# Mutating a minibinder against MgrA

The target is the HTH-type transcriptional regulator MgrA from Brachyspira.

Target sequence: MENFIIGKLIKQLHIALENNFNKFSKKYKLTSSQMDILIFLIHNENKIVNQRDIENFLSLSNPTIAGTLLRLEKKGFIIRKISSKDKRYKEIYLTDKSRELKDIIFKYIRDNDNKMFLNMSEEEKENLKNIITKILNNIQK

Starting binder sequence: QEEELDASPEGFLELYLDAVLDGDKKLMKRLRKAAKKDPDLYAQTAALAADKGYDPDEFKRAMQ

Folding the sequences together gives this model.
Amino acid sequence: MENFIIGKLIKQLHIALENNFNKFSKKYKLTSSQMDILIFLIHNENKIVNQRDIENFLSLSNPTIAGTLLRLEKKGFIIRKISSKDKRYKEIYLTDKSRELKDIIFKYIRDNDNKMFLNMSEEEKENLKNIITKILNNIQK
Amino acid sequence: QEEELDASPEGFLELYLDAVLDGDKKLMKRLRKAAKKDPDLYAQTAALAADKGYDPDEFKRAMQ
């Protein structure tokens, strides 16, 4: 009985987190998928990034990522240039429009974490991490 | 140039969300035609929308 409630709570938590991220992304005229890619690029802004790096990190199919990159470029968040090292793919660069979002994105992440873990000790957070990790390992995904 | 419609639920949902954000009525019209031609894609996309925290009923109404 109580274990069925735990599974429902996990699903409810997932949906709540996704909904908050969707609302955040919408404020900047981005889908959550577009925002996820943008966050990855901002995190890796000190490196040269190409489409395969994004595919490897996000584990998404190439057609989905290619379309999302095209839309980000059309919206002015990225520029794509043919790689001098390998003409088969393009290197991806952030624009000033994207860099203007950096502080906003970090604030969102910080505010979300503060809200999520309000009134939780460091020990409670570590225990939660371990419990979730055990559940994930049991599911074998 | 017109965008090629992605036949996967993930691609379809992405195009729908973008069309709503941009107010792209031409793309929305194309999406409605595709959804009517492919009930499985329509149903799978509605389920995916729910899993990603979007309102599936809003999607279904838009595809009418």

All structures and binding effects described here are predicted by computation, not measured in a laboratory.

## Trial 1: Glu14→Gln/Leu21→Glu/Asp51→Glu/Tyr54→Leu

With these four mutations, the binder comes out far behind the starting design in the prediction. In the starting binder, Glu14 hydrogen-bonds to target Thr31 and Gln34, and Leu21 rests against target Lys26, Lys29, Leu30 and Thr31. Binder Asp51 has a backbone hydrogen bond with target His14, while Tyr54 bonds to target Asn22 and Ser32. The variant cannot be placed reliably on the target, so which change matters is unknown. The starting sequence remains the working design.

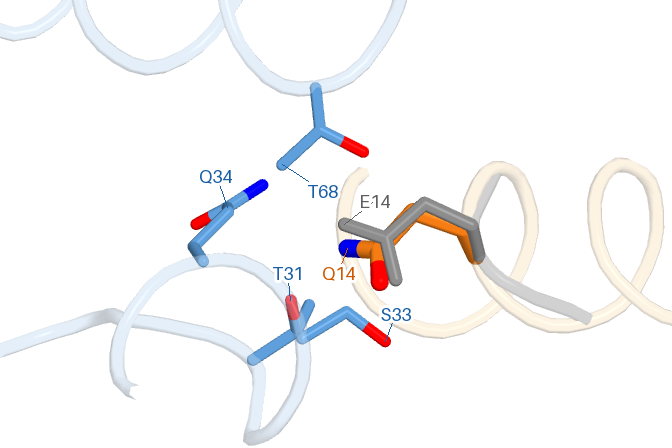
Glu14→Gln overlaid on the earlier pose, with the old side chain gray, the new one orange and target Thr31, Ser33, Gln34 and Thr68 blue. Here and below, any dashes link polar atoms that lie close in one sampled model; some don't hold up in repeat predictions, and the text doesn't count them.

## Trial 2: Asp6→Asn/Glu10→Arg/Leu21→Glu/Met28→Leu

The calculation strongly disfavors this set. Binder Asp6 and Glu10 only graze the target, and Met28 has no lasting contact, leaving Leu21 as the one substantial contact altered. Glutamate might seem suited to the nearby target lysines, but their long hydrocarbon stems may prefer a nonpolar partner. Without a dependable model of the variant complex, that remains an inference.

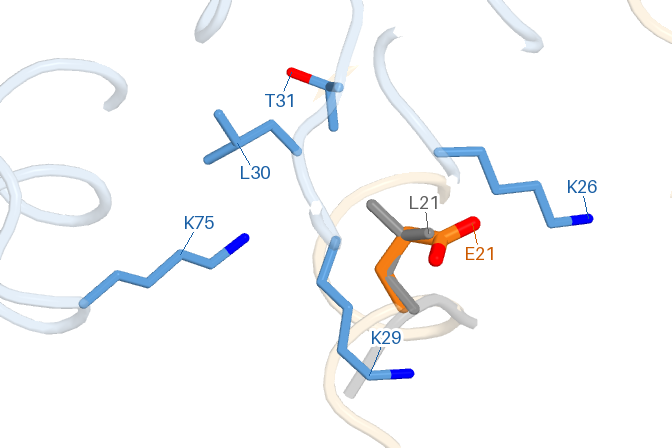
Leu21→Glu beside target Lys26, Lys29, Leu30 and Thr31.

## Trial 3: Leu15→Gln/Tyr54→Gln

This pair makes a better predicted binder. In a binder loop, Gln54 keeps the tyrosine's hydrogen bond to target Asn22 but gives up its packing there and its bond to target Ser32. Binder Gly53 gains a backbone hydrogen bond to target Asn22, and binder Asp22 adds a salt bridge to target Lys75, while binder Leu17 eases away from target Thr31.

The slimmer glutamine may let the loop settle closer. Binder position 15 has no steady contact before or after, though an indirect contribution is possible. Both mutations enter the working design.

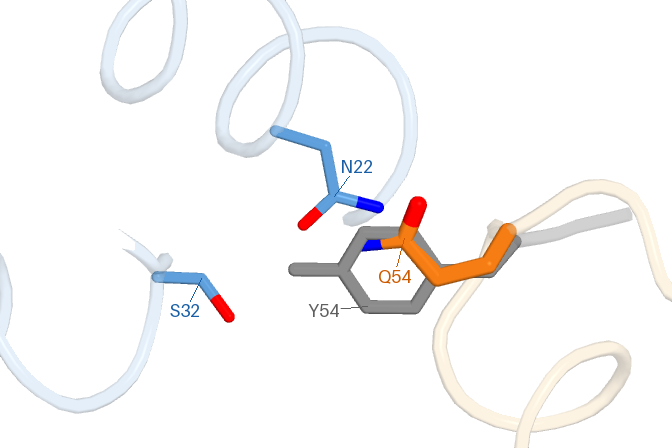
Tyr54→Gln with target Asn22 and Ser32.

## Trial 4: Glu14→Arg/Leu17→Tyr/Asp51→Glu/Gln54→Arg

Predicted affinity is much lower than for the working design, and no clear binding arrangement emerges. The arginines replace side chains that hydrogen-bond to target Thr31, Gln34 and Asn22. Added bulk and positive charge may suit this lysine- and arginine-bearing surface poorly, but the four effects cannot be separated.

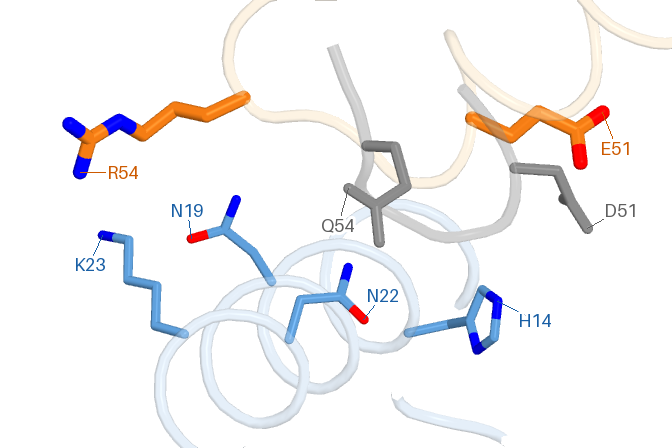
Gln54→Arg and Asp51→Glu overlaid on the earlier pose, near target His14, Asn19, Asn22 and Lys23.

## Trial 5: Leu21→Arg/Lys37→Glu

The double mutant is a far poorer predicted binder. Its position on the target is uncertain, but binder Lys37, in helix 2, has no regular contact to lose. The likelier cause is at binder position 21, where a positive charge replaces a leucine nestled against target Lys26 and Lys29.

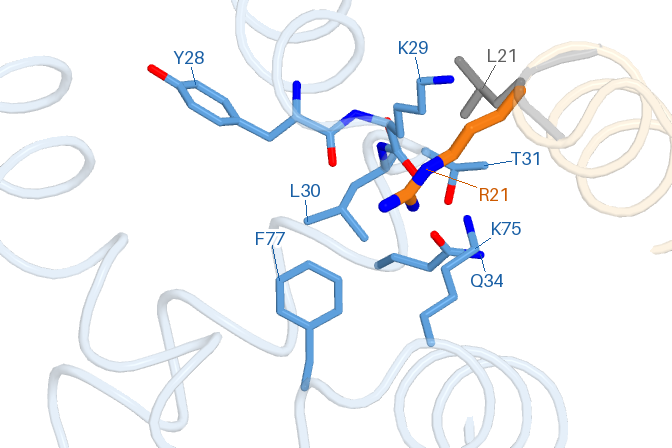
Leu21→Arg overlaid on the earlier pose, among target Lys29, Leu30, Thr31 and Lys75.

## Trial 6: Glu14→His/Asp18→Glu/Leu21→Gly/Gln54→Glu

This combination falls far behind in the prediction and yields no trustworthy complex. In the working design, Asp18 hydrogen-bonds to target Gln34 and forms salt bridges with target Arg71 and Lys75. Glutamate keeps the charge but changes its reach. Glycine removes the binder's Leu21 side chain and may also weaken helix 1, and the other two mutations alter hydrogen-bonding groups. Any of these could contribute.

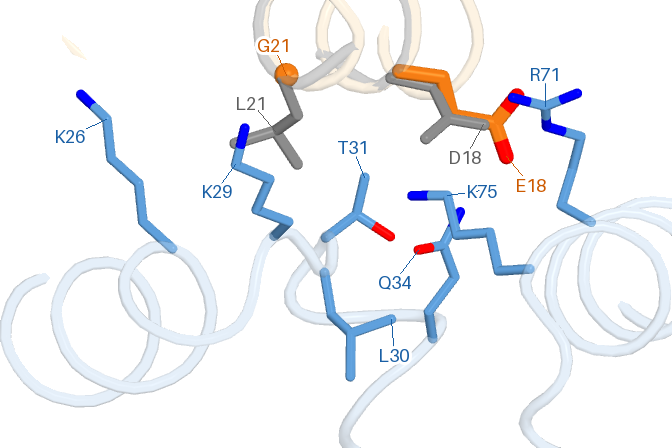
Leu21→Gly and Asp18→Glu overlaid on the earlier pose, with target Lys29, Leu30, Gln34, Arg71 and Lys75.

## Trial 7: Glu3→Ile/Asp18→Asn

Predicted affinity is lower with this pair. Binder Asn18 still bonds to target Gln34 and lies against target Arg71, but the neutral amide loses both salt bridges. Binder Glu14 also loses its bond to target Gln34, and binder Leu21 its contact with target Lys26. Position 3 of the binder only brushes target Arg71 either way. Removing two acids near a basic patch plausibly explains the decline.

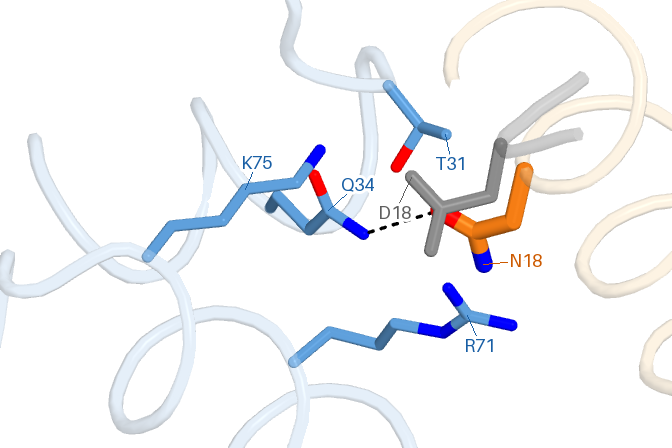
Asp18→Asn with target Thr31, Gln34, Arg71 and Lys75.

## Trial 8: Asp18→Tyr/Gln54→Leu

These mutations are heavily disfavored by the calculation. Tyrosine puts a large neutral ring where the binder's aspartate pairs with target Arg71 and Lys75, and a leucine side chain cannot hydrogen-bond to target Asn22. Two polar attachments are probably weakened at once, although the new contacts cannot be modelled reliably.

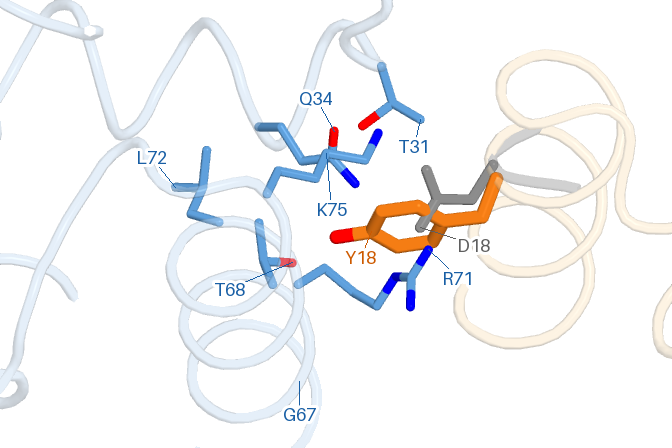
Asp18→Tyr overlaid on the earlier pose, near target Gln34, Thr68, Arg71 and Lys75.

## Trial 9: Leu21→Arg/Gln64→Arg

The two arginines give a much poorer predicted binder, with no well-defined placement. Gln64, the binder's last residue, has no stable target contact. Leu21→Arg has now fared badly alongside two different mutations away from the interface, which strengthens the inference that the leucine's packing matters.

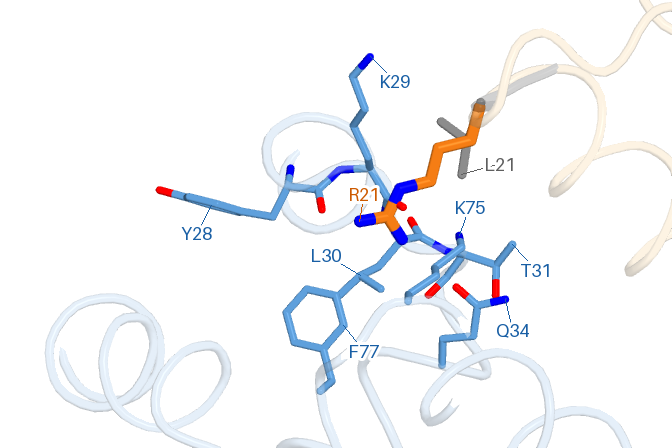
Leu21→Arg overlaid on the earlier pose, beside target Tyr28, Lys29, Leu30 and Thr31.

## Trial 10: Glu14→Ala/Asp18→Asn

This variant comes out about level with the working design in the prediction. Binder Ala14 loses the glutamate's hydrogen bonds, and Asn18 lacks the salt bridges, but the binder shifts and Asn18 bonds to target Thr31, Gln34 and Thr68. Binder Glu3, Glu4 and Asp6 gain contacts with target Gly67, Pro63 and Ser61, respectively. Meanwhile, binder Leu21 leaves target Lys26, and binder Gln54 loses its bond to target Asn22.

The new contacts seem to offset the losses, so a charge at binder position 18 is not indispensable in every setting. Neither mutation is kept.

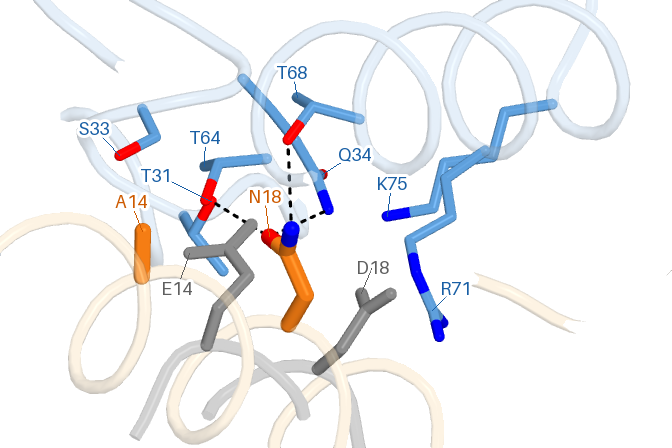
Asp18→Asn and Glu14→Ala with target Thr31, Gln34, Thr68 and Arg71.

## Trial 11: Glu3→Arg/Asp18→Ile

Here predicted affinity is far lower, and the binding geometry is unresolved. Isoleucine can reproduce neither the hydrogen bond nor the salt bridges of binder Asp18. Arginine at binder position 3 may add repulsion from target Arg71.

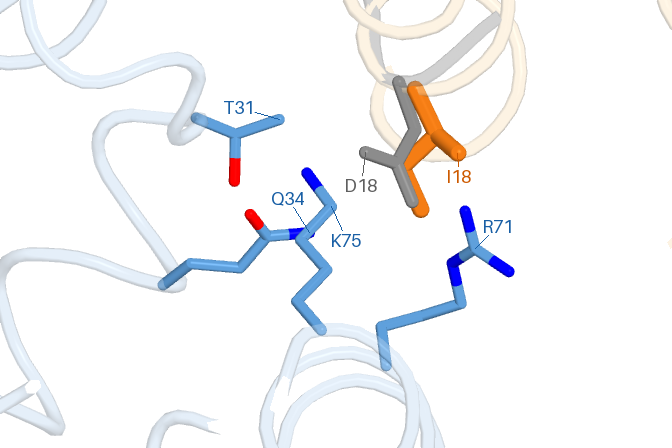
Asp18→Ile overlaid on the earlier pose, facing target Thr31, Gln34, Arg71 and Lys75.

## Trial 12: Glu10→His/Asp22→Glu/Met28→Leu/Gln44→Lys

The calculation favors this set. Binder His10 lies against target Leu60, where the glutamate had no steady contact. Binder Asp22 bridged to both target Arg71 and Lys75; the longer Glu22 keeps only the Lys75 bridge but also packs along that lysine. Binder Asp6 gains a hydrogen bond to target Thr64.

The added packing is a plausible source of the gain, though binder Leu28 and Lys44, which remain off the interface, could act through the fold. All four mutations are carried forward.

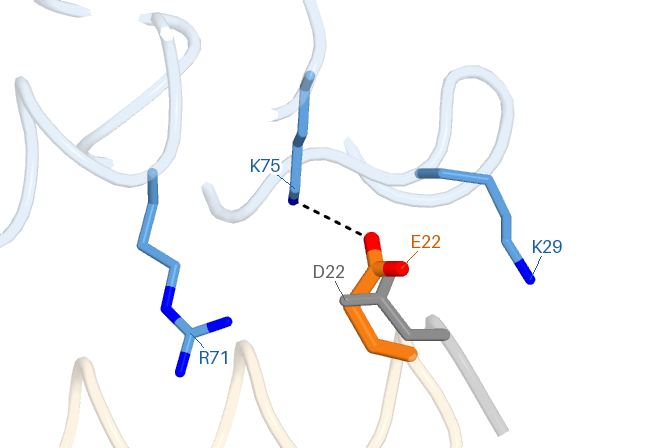
Asp22→Glu with target Lys29, Arg71 and Lys75.

## Trial 13: Asp6→Val/Leu17→Val/Leu21→Phe/Lys52→Asn

The prediction puts this variant far behind the updated working design and offers no reliable complex. Valine lacks the carboxylate of binder Asp6, which bonds to target Thr64, and at binder position 17 it is less suited to a helix than leucine. Phenylalanine keeps binder position 21 nonpolar but may fit poorly. No single cause is isolated.

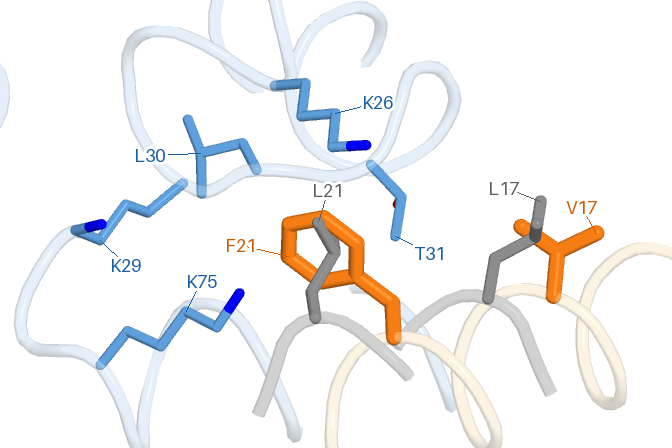
Leu21→Phe and Leu17→Val beside target Lys26, Lys29, Leu30 and Thr31.

## Trial 14: Asp6→Ala/Leu17→Pro/Leu21→Ile/Gln54→Gly

The result is a far poorer predicted binder, whose contacts cannot be assigned. Proline probably distorts helix 1, which carries much of the interface, while alanine and glycine remove polar side chains facing target Thr64 and Asn22. Amid so much change, the trial says little about isoleucine itself.

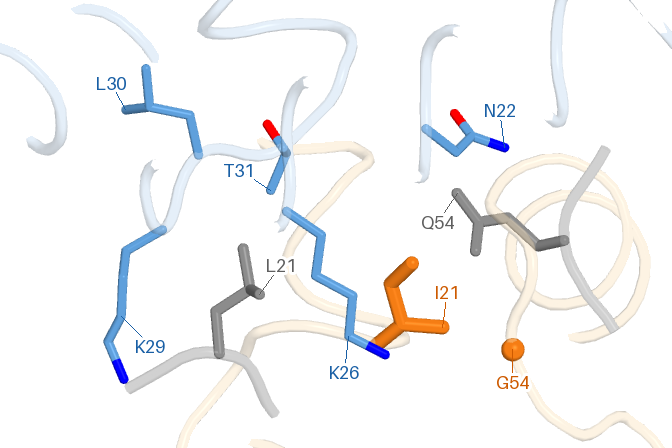
Leu21→Ile and Gln54→Gly overlaid on the earlier pose, with target Asn22, Lys26, Lys29, Leu30 and Thr31.

## Trial 15: Glu14→Asp/Leu27→Thr

Predicted affinity is higher with this pair. Binder Glu14 had been bonding to target Thr31, Ser33 and Gln34. Of these, the shorter Asp14 keeps only Thr31, but it gains a salt bridge to target Arg71 as binder Asp18 loses its own. Binder Glu3, Asp6 and Leu17 gain packing against target Leu70, Thr64 and Thr31, respectively.

A shorter acid may let the helix sit more snugly. The change at binder position 27, which removes a faint contact with target Arg71, could also contribute. Both mutations join the working design.

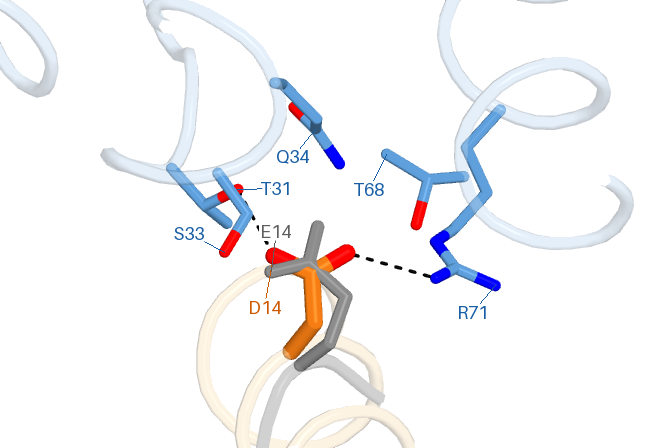
Glu14→Asp among target Thr31, Ser33, Gln34, Thr68 and Arg71.

## Trial 16: Glu3→Thr/His10→Leu/Asp18→Gln/Gly53→Ile

This set is strongly disfavored by the calculation, which finds no convincing placement. It removes the charges that pair binder Glu3 with target Arg71 and binder Asp18 with target Lys75. It also replaces binder His10, by now hydrogen-bonded to target Ser33. Isoleucine may restrict the loop where binder Gly53 bonds to target Asn22. These effects may add up, and the working design is unchanged.

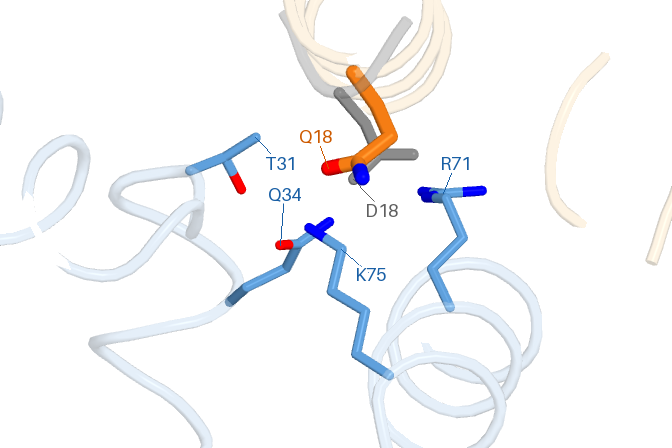
Asp18→Gln overlaid on the earlier pose, near target Thr31, Gln34, Arg71 and Lys75.

## The design and what MgrA asks of a binder

The best design is that of trial 15, a far better predicted binder than the start. It carries Glu10→His/Glu14→Asp/Leu15→Gln/Asp22→Glu/Leu27→Thr/Met28→Leu/Gln44→Lys/Tyr54→Gln.

Final binder sequence: QEEELDASPHGFLDQYLDAVLEGDKKTLKRLRKAAKKDPDLYAKTAALAADKGQDPDEFKRAMQ

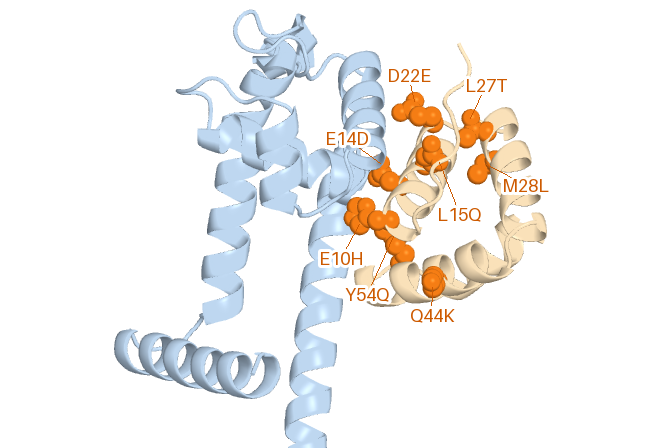
The whole final complex, with the target pale blue, the binder pale orange and side chains that differ from the start as orange spheres.

Because every trial combines mutations, preferences at single positions are inferences. The predictions favor an acidic binder face, with Glu3 and Asp14 meeting target Arg71, and Asp18 and Glu22 meeting target Lys75. The same two aspartates hydrogen-bond to target Thr31 and Gln34. Beside them, the binder's Leu17 and Leu21 supply nonpolar packing on target Thr31, with Leu21 also reaching target Lys26, Lys29 and Leu30.

At the edges, the predictions favor polar groups. Binder Asp6 and Ser8 bond to target Thr64, and binder His10 bonds to target Ser33 while resting on target Leu60. Binder residues 51 to 53 make backbone hydrogen bonds with target His14 and Asn22, supported by glutamine at binder position 54.

The calculations argue against replacing binder Leu21, especially with a charged residue, and against bulky or nonpolar side chains at binder position 18. Combinations that add positive charge near the target's basic residues, strip the polar group from binder position 54 or put proline or glycine into helix 1 are also disfavored.